# Binder replacements against a putative restriction endonuclease domain

The target is a putative restriction endonuclease domain-containing protein from Burkholderiales.

Target sequence: MAVSLQKMTLADFLAWEAHQPERHECFRGKTFARVGGTARHNRVILNLASRIGDHLDGTGCQVFAQSMKVQVADGVLYPDVMVTCGKAQAGDEQIVTDPRLIVEVLFPSTRGYDKRDKFVAYRTLASLREYVLIDPAKRQVEVFTLVDAGAWLLTDQSTAGVLSLTSIDCQLSMESVFKGVESQAQ

Starting binder, the first reference: MDLLLKRLGFTDEQFEFIYDWYKRFTGLDVTKEDFAEFLVRTGDPKFVDGKLVFSADFDFEIR

Predicted complex (target, then binder):
């Protein structure tokens, strides 16, 4: 009989994960192995992190890709791209609790359940101002932006030519976001 | 359905947009009638000045 993951503390999860062959997320009492993405998925993440990093240089904000954890009320998640503008993360820190911006880049095995549940989890963090979903195969870009205390504006930026990230005052051409990425017709 | 849409203040085009978005975003297979009833019960999401806006506690599941 296995103990329910809903009873696991953050410290227990981190200790358990450190002995696993791959990274895991935990959410709503379940643990999920992180599945490796596609080249398309990775290229978009790299395009974003590089250009956002250049934009944030000299500011109090930092961008991280894929390997930093975010602690949420009922779990621990690894966002594809995350920006935090709080305490500097310059050493052994593994967990961020105050993301300002999160970008999730989708690939074929991403399920609708994962999309909706992750946004619900991330928005419990008072620091979050923007949540972006990018489907590189379909060239779909959807941005949720906090517009007042408790409301989120959805903007479909798929045909806008520009990805606007108002939470960090950043605009990136869609050409740069999808540089080196083919649309999947299959 | 017409009465539900009138209560919500949505045009047909707005409702079709939200419904199609909801199915795509959540992956849930729901009827238009069930979704319209859900929108009436929750009041969420809404169109505000032509923009789609969600409350902080919007529950994406209809259950």
């Amino acid at each position: 009989m296995a103990v329910s993951l809903q009873k696991m503390t953050l410290a227990d999860f981190l200790a358990w994960e450190a002995h696993q062959p791959e990274r895991h997320e935990c959410f709503r009492g379940k643990t999920f192995a992180r599945v490796g993405g596609t080249a398309r998925h990775n290229r978009v993440i790299l395009n974003l992190a590089s250009r956002i990093g250049d934009h944030l240089d000299g500011t109090g904000c930092q961008v991280f890709a894929q390997s930093m954890k975010v602690q949420v009320a009922d779990g621990v998640l690894y966002p594809d791209v995350m920006v935090t503008c709080g305490k500097a993360q310059a050493g052994d820190e593994q967990i961020v609790t105050d993301p300002r911006l999160i970008v999730e880049v989708l690939f074929p095995s991403t399920r609708g359940y994962d999309k909706r549940d992750k946004f619900v989890a991330y928005r419990t963090l008072a620091s979050l101002r923007e949540y972006v979903l990018i489907d590189p195969a379909k060239r779909q870009v959807e941005v949720f932006t906090l517009v007042d205390a408790g409301a989120w504006l959805l903007t479909d930026q798929s045909t806008a030519g520009v990805l606007s990230l108002t939470s960090i005052d950043c605009q990136l051409s869609m050409e740069s976001v999808f540089k080196g990425v083919e649309s999947q017709a299959q | 359905m017409d009465l539900l849409l009138k209560r919500l203040g949505f045009t047909d085009e707005q409702f079709e947009f939200i419904y199609d978005w909801y199915k795509r975003f959540t992956g849930l297979d729901v009827t238009k009638e069930d979704f319209a009833e859900f929108l009436v019960r929750t009041g969420d999401p809404k169109f505000v000045d032509g923009k789609l806006v969600f409350s902080a506690d919007f529950d994406f599941e209809i259950r």

Every structure and binding effect here is computed rather than measured.

## Glutamine in place of Phe60

Problem: The binder's loop residue Phe60 rests against target Arg116, Phe119 and Val120. What does glutamine do there?

Solution: It is predicted to weaken binding. Gln60 only grazes Val120, and backbone hydrogen bonds to target Arg116 and Arg123 disappear. New contacts from binder Asp59 apparently cannot make up for the ring's packing.

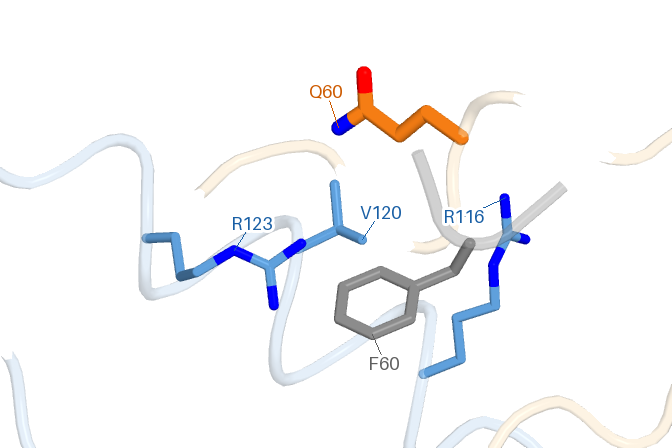
Glutamine (orange) in place of Phe60 (gray, overlaid), with target Arg116, Val120 and Arg123 (blue). These views use one predicted model apiece and draw its polar contacts as dashes; some don't hold up in repeat predictions, and the text doesn't count them.

## Tryptophan in place of both Lys51 and Asp57

Problem: Binder Lys51, on a strand, lies against target Leu153, while Asp57, in a binder loop, brushes target Arg123. What if both become tryptophan?

Solution: The modelled interface deteriorates sharply. No reliable bound arrangement emerges, so contacts cannot show which replacement is responsible.

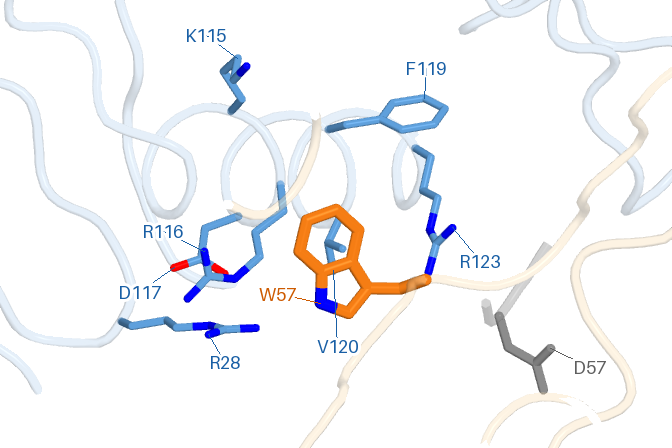
Tryptophan in place of Asp57, overlaid on the reference pose near target Arg116, Phe119 and Arg123.

## Leucine in place of Phe54, asparagine in place of Asp57

Problem: The binder's strand residue Phe54 touches target Phe144 and Leu154 and pairs with the backbone of Trp152. Binder Asp57 skims target Arg123. How do leucine and asparagine compare?

Solution: Together they are predicted to be harmless, and the reference stays. Leu54 loses only the Leu154 contact, while Asn57 still skims Arg123. An aromatic ring seems optional at 54.

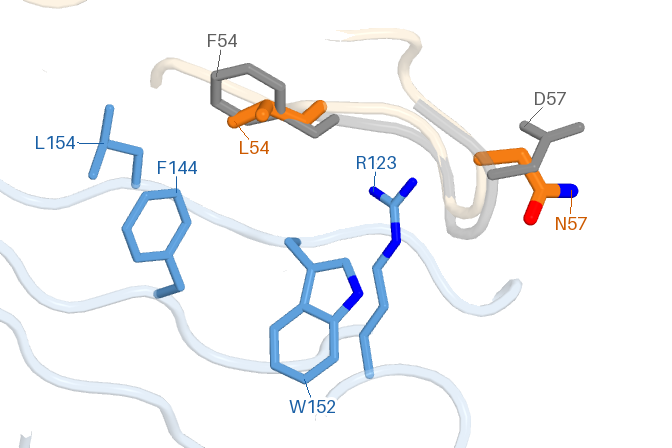
Leucine in place of Phe54 and asparagine in place of Asp57, with target Arg123, Phe144, Trp152 and Leu154.

## Alanine in place of Leu52, leucine in place of Phe54

Problem: Binder Leu52 and Phe54 hydrogen-bond, backbone to backbone, with target Leu154 and Trp152. What happens when both side chains shrink?

Solution: The variant is a better predicted binder and becomes the reference. Both bonds survive, Leu54 meets target Phe144 and Trp152, and binder Arg24 gains a salt bridge to target Asp156. Smaller side chains may let the strand settle better, though neither replacement is tested alone.

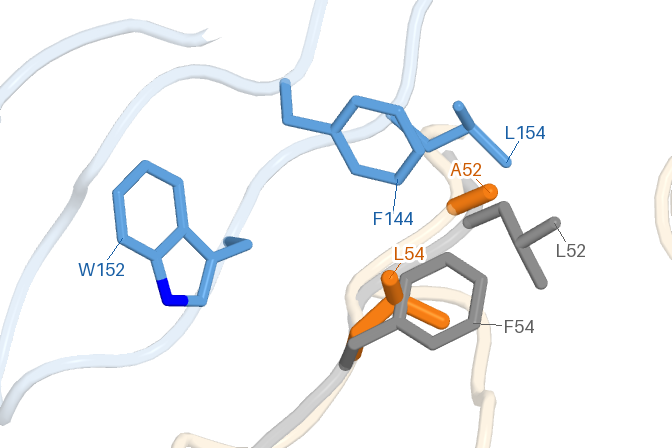
Alanine in place of Leu52 and leucine in place of Phe54, with target Phe144, Trp152 and Leu154.

## Methionine in place of Asp57

Problem: Binder Asp57 makes only glancing contact with target Arg123. How does methionine fare?

Solution: By the model, this variant is far less likely to bind, and it cannot be placed with confidence. The loop may need a short polar residue shaped like aspartate beside the positive arginine.

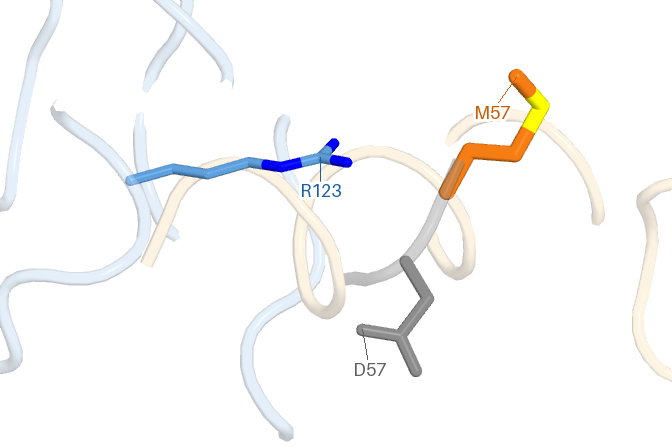
Methionine in place of Asp57, overlaid on the reference pose beside target Arg123.

## Methionine in place of Phe10

Problem: Phe10, in a binder loop, has no lasting target contact. Does methionine change anything?

Solution: Predicted binding is about the same, so the reference keeps Phe10. Methionine also stays off the target, which probably explains it.

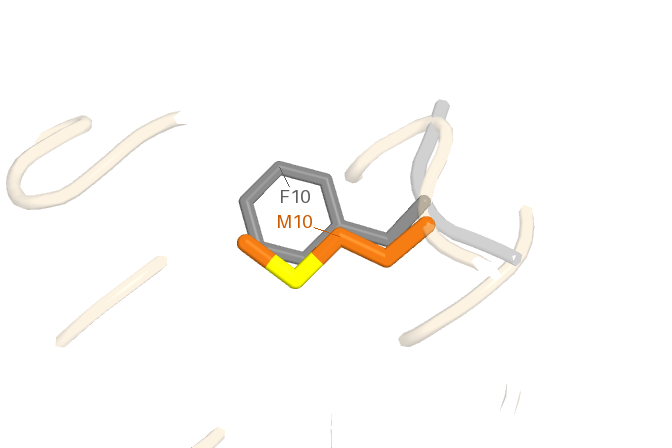
Methionine in place of Phe10, with no target residue close enough to draw.

## Proline in place of Ala56

Problem: The binder's loop residue Ala56 sits against target Gly150. What does a rigid proline do?

Solution: It is predicted to be harmless, but is not carried forward. Pro56 touches target Gly150 and Ala151, and the added contact seems to count for little.

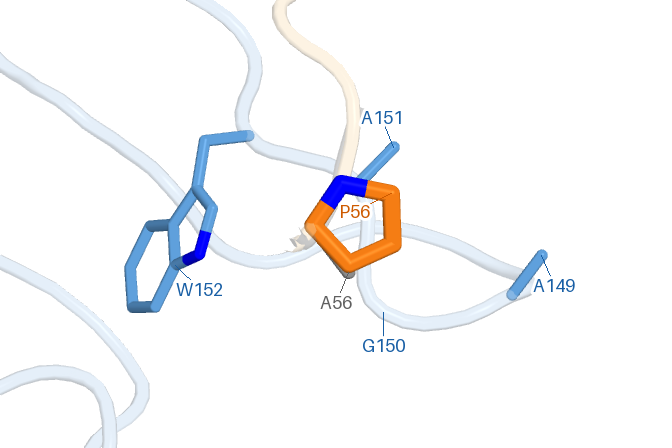
Proline in place of Ala56, with target Ala149, Gly150, Ala151 and Trp152.

## Tyrosine in place of Leu28, isoleucine in place of Val53

Problem: The binder's loop residue Leu28 has no stable target contact, and its strand residue Val53 grazes target Ala151, Trp152 and Leu153. What comes of enlarging both?

Solution: The modelled interface improves, making this the reference. Tyr28 reaches target Arg116, Ile53 presses against Leu153, and binder Phe17 and Leu54 gain contact with target Leu154. Fuller packing probably helps, but the credit cannot be divided.

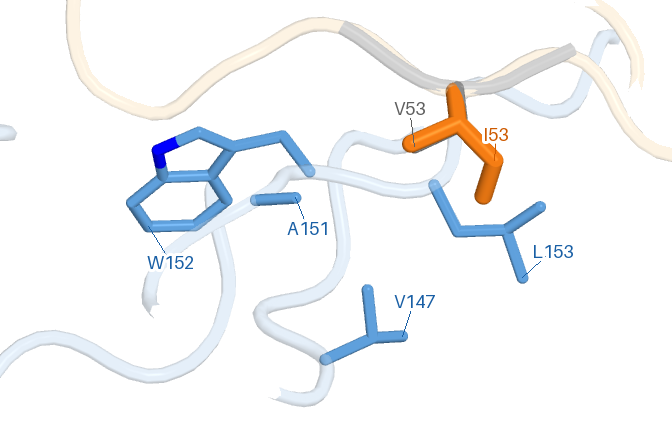
Isoleucine in place of Val53, with target Val147, Ala151, Trp152 and Leu153.

## Threonine in place of Ser55

Problem: The binder's loop residue Ser55 lightly touches target Arg123, Gly150, Ala151 and Trp152. What does threonine's extra methyl group do?

Solution: It is predicted to be harmful. The light contacts persist and binder Ala56 gains a backbone hydrogen bond to Arg123, but binder Leu54 loses its packing against target Leu154. Branching at 55 may disturb the neighbouring strand.

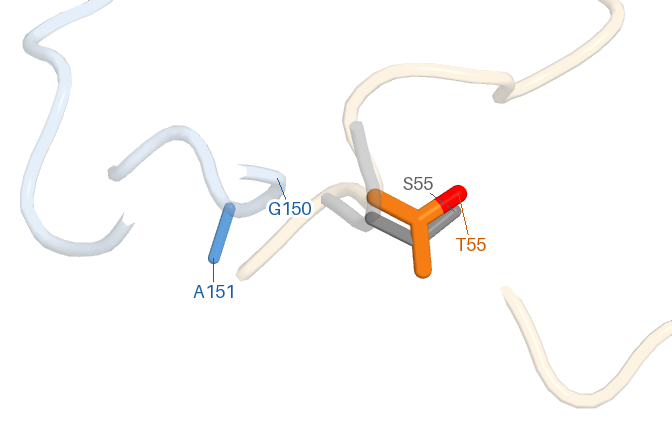
Threonine in place of Ser55, with target Gly150 and Ala151.

## Glutamate in place of Lys51, threonine in place of Ser55

Problem: Binder Lys51 leans on target Leu153, and binder Ser55 skims the target around Ala151. What if a charge reversal accompanies the threonine?

Solution: The result is a poorer predicted binder. Glu51 keeps the Leu153 contact, while binder Leu54 again loses target Leu154. Threonine alone does likewise, so it is the likelier cause.

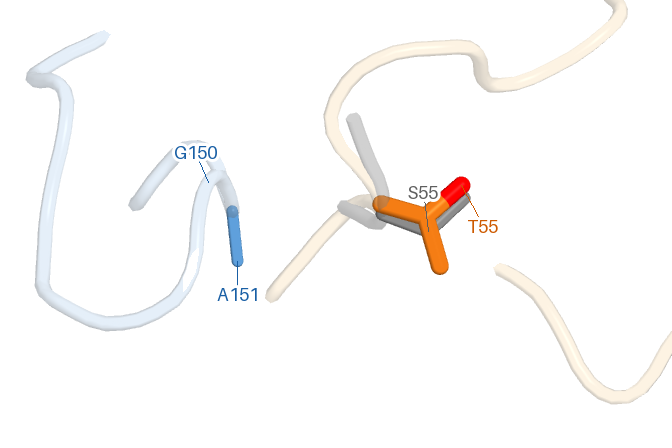
Threonine in place of Ser55, beside target Gly150 and Ala151.

## Serine in place of Asp57

Problem: Binder Asp57 just reaches target Arg123. How does a small, neutral serine compare?

Solution: Binding is predicted to weaken, although Ser57 still brushes Arg123 and binder Ala56 gains a backbone hydrogen bond to it. Since asparagine is tolerated alongside leucine at 54, shape may matter as well as charge.

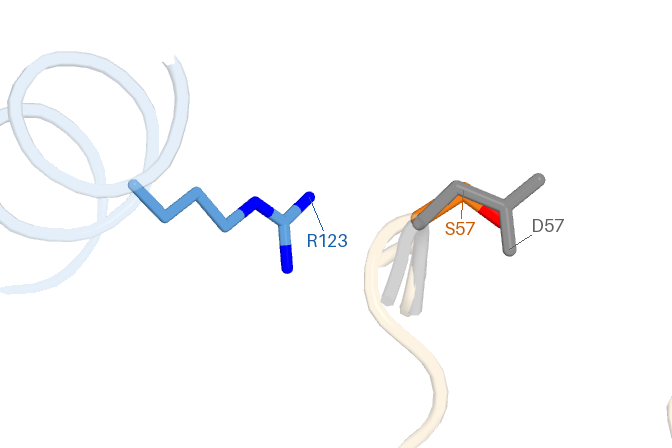
Serine in place of Asp57, with target Arg123.

## Arginine in place of Tyr28

Problem: Binder Tyr28 lies against target Arg116. What happens with arginine at 28?

Solution: The modelled interface holds steady, and the reference keeps tyrosine. Arg28 brings like charges together without an evident cost, perhaps because a loop side chain has room to adjust.

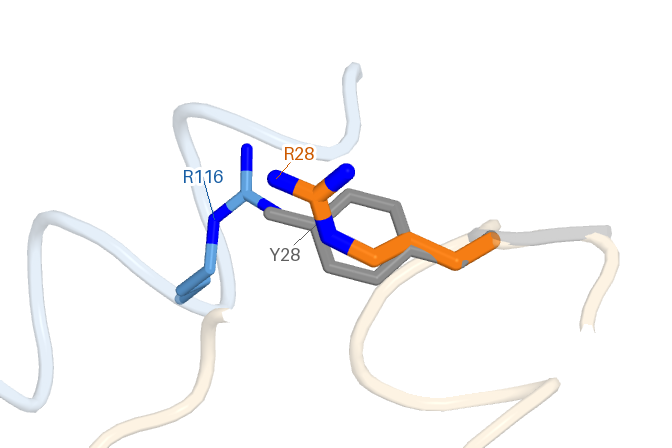
Arginine in place of Tyr28, with target Arg116.

## Lysine in place of Phe38

Problem: Phe38, on the binder's third helix, makes no persistent target contact. What does lysine do?

Solution: It is predicted to strengthen binding and joins the reference. Lys38 has no persistent target contact either, so contacts do not explain the gain.

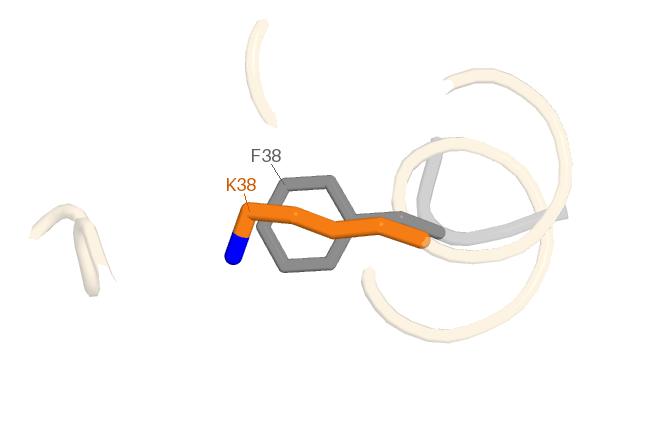
Lysine in place of Phe38, with no target residue close enough to draw.

## Phenylalanine in place of Tyr19, leucine in place of Glu61

Problem: The binder's helix residue Tyr19 has no lasting target contact, and its loop residue Glu61 now only grazes target Arg116. What if both lose their polar groups?

Solution: The variant is a far poorer predicted binder. Neither new residue holds onto the target. Despite new backbone hydrogen bonds, target Arg116 loses its hydrogen bond to binder Tyr28 and its packing with binder Phe60, and target Lys115 loses binder Phe25. Glu61's negative charge may help organize this patch, but the replacement at 19 could also be responsible.

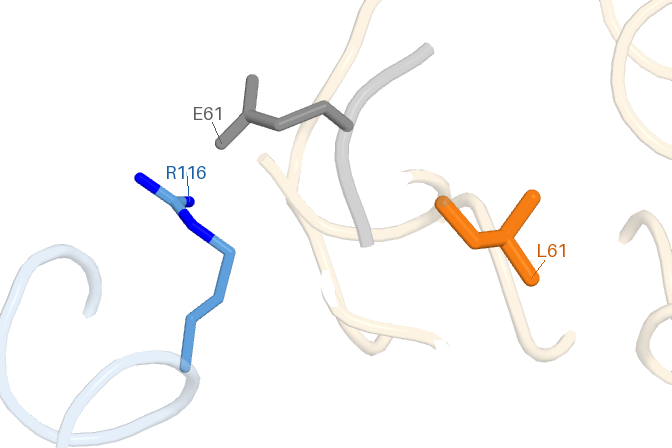
Leucine in place of Glu61, with target Arg116.

## Phenylalanine in place of Trp21, threonine in place of Ser55

Problem: The binder's helix residue Trp21 covers target Phe144 and Leu154, while binder Ser55 brushes target Ala151 and Trp152. How does a smaller ring fare alongside threonine?

Solution: The pair is predicted to be very harmful. Phe21 keeps both partners and touches target Glu142, but binder Leu54 loses Phe144. The drop exceeds those seen with threonine alone, suggesting that tryptophan's larger ring matters.

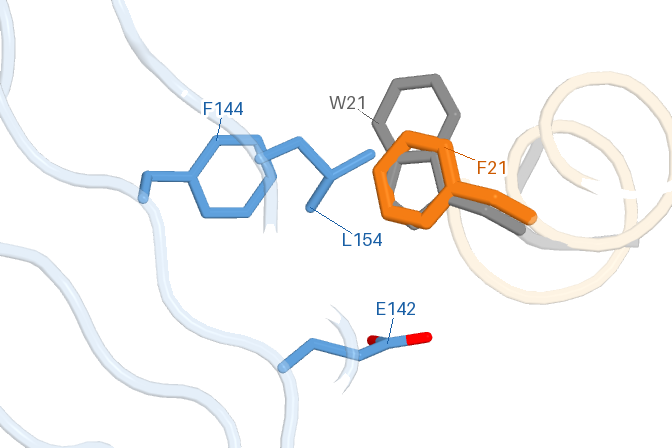
Phenylalanine in place of Trp21, with target Glu142, Phe144 and Leu154.

## Threonine in place of Ser55, with Lys38 present

Problem: Binder Ser55 lightly contacts target Ala151 and Trp152. What does threonine alone do in this reference?

Solution: The modelled interface deteriorates, so serine stays. Thr55 also grazes target Gly150, whose backbone now bonds to binder Ala56, but binder Leu54 loses target Phe144. Again the cost seems to fall on the neighbour's packing.

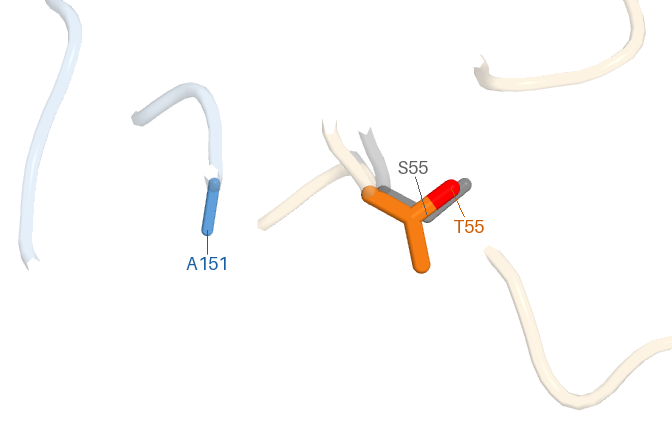
Threonine in place of Ser55, with target Ala151.

## What the predictions favor

The best design, a far better predicted binder than the start, carries Tyr28, Lys38, Ala52, Ile53 and Leu54.

Final sequence: MDLLLKRLGFTDEQFEFIYDWYKRFTGYDVTKEDFAEKLVRTGDPKFVDGKAILSADFDFEIR

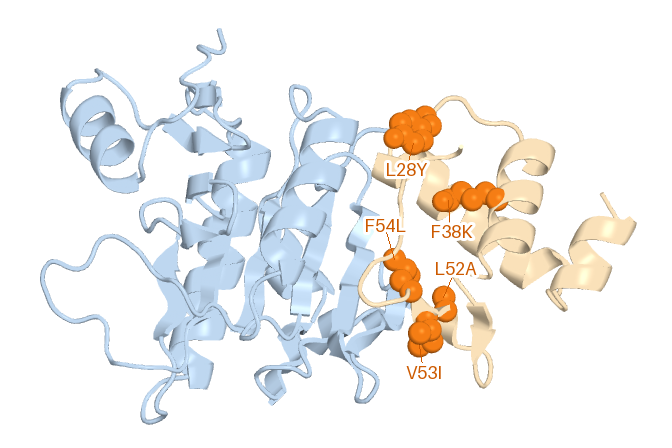
The final complex, with the target pale blue, the binder pale orange and the replaced side chains as orange spheres.

The predictions favor a binder strand that pairs with the backbone of target Trp152 and Leu154, with a small residue at 52 and aliphatic side chains at 53 and 54. Binder Phe17, Trp21 and Phe25 supply aromatic packing around target Phe144 and Leu154, while binder Arg24 forms salt bridges with target Glu142 and Asp156. In the binder's loop, the backbone of Phe58 bonds to target Arg123, and an aromatic ring at 60 covers target Arg116, Phe119 and Val120. Lysine is favored at binder position 38 for reasons the contacts do not reveal.

Within the binder, the predictions disfavor glutamine at 60, threonine at 55, and bulky hydrophobic residues or serine at 57. Paired replacements suggest, less firmly, keeping Trp21, Tyr19 and Glu61.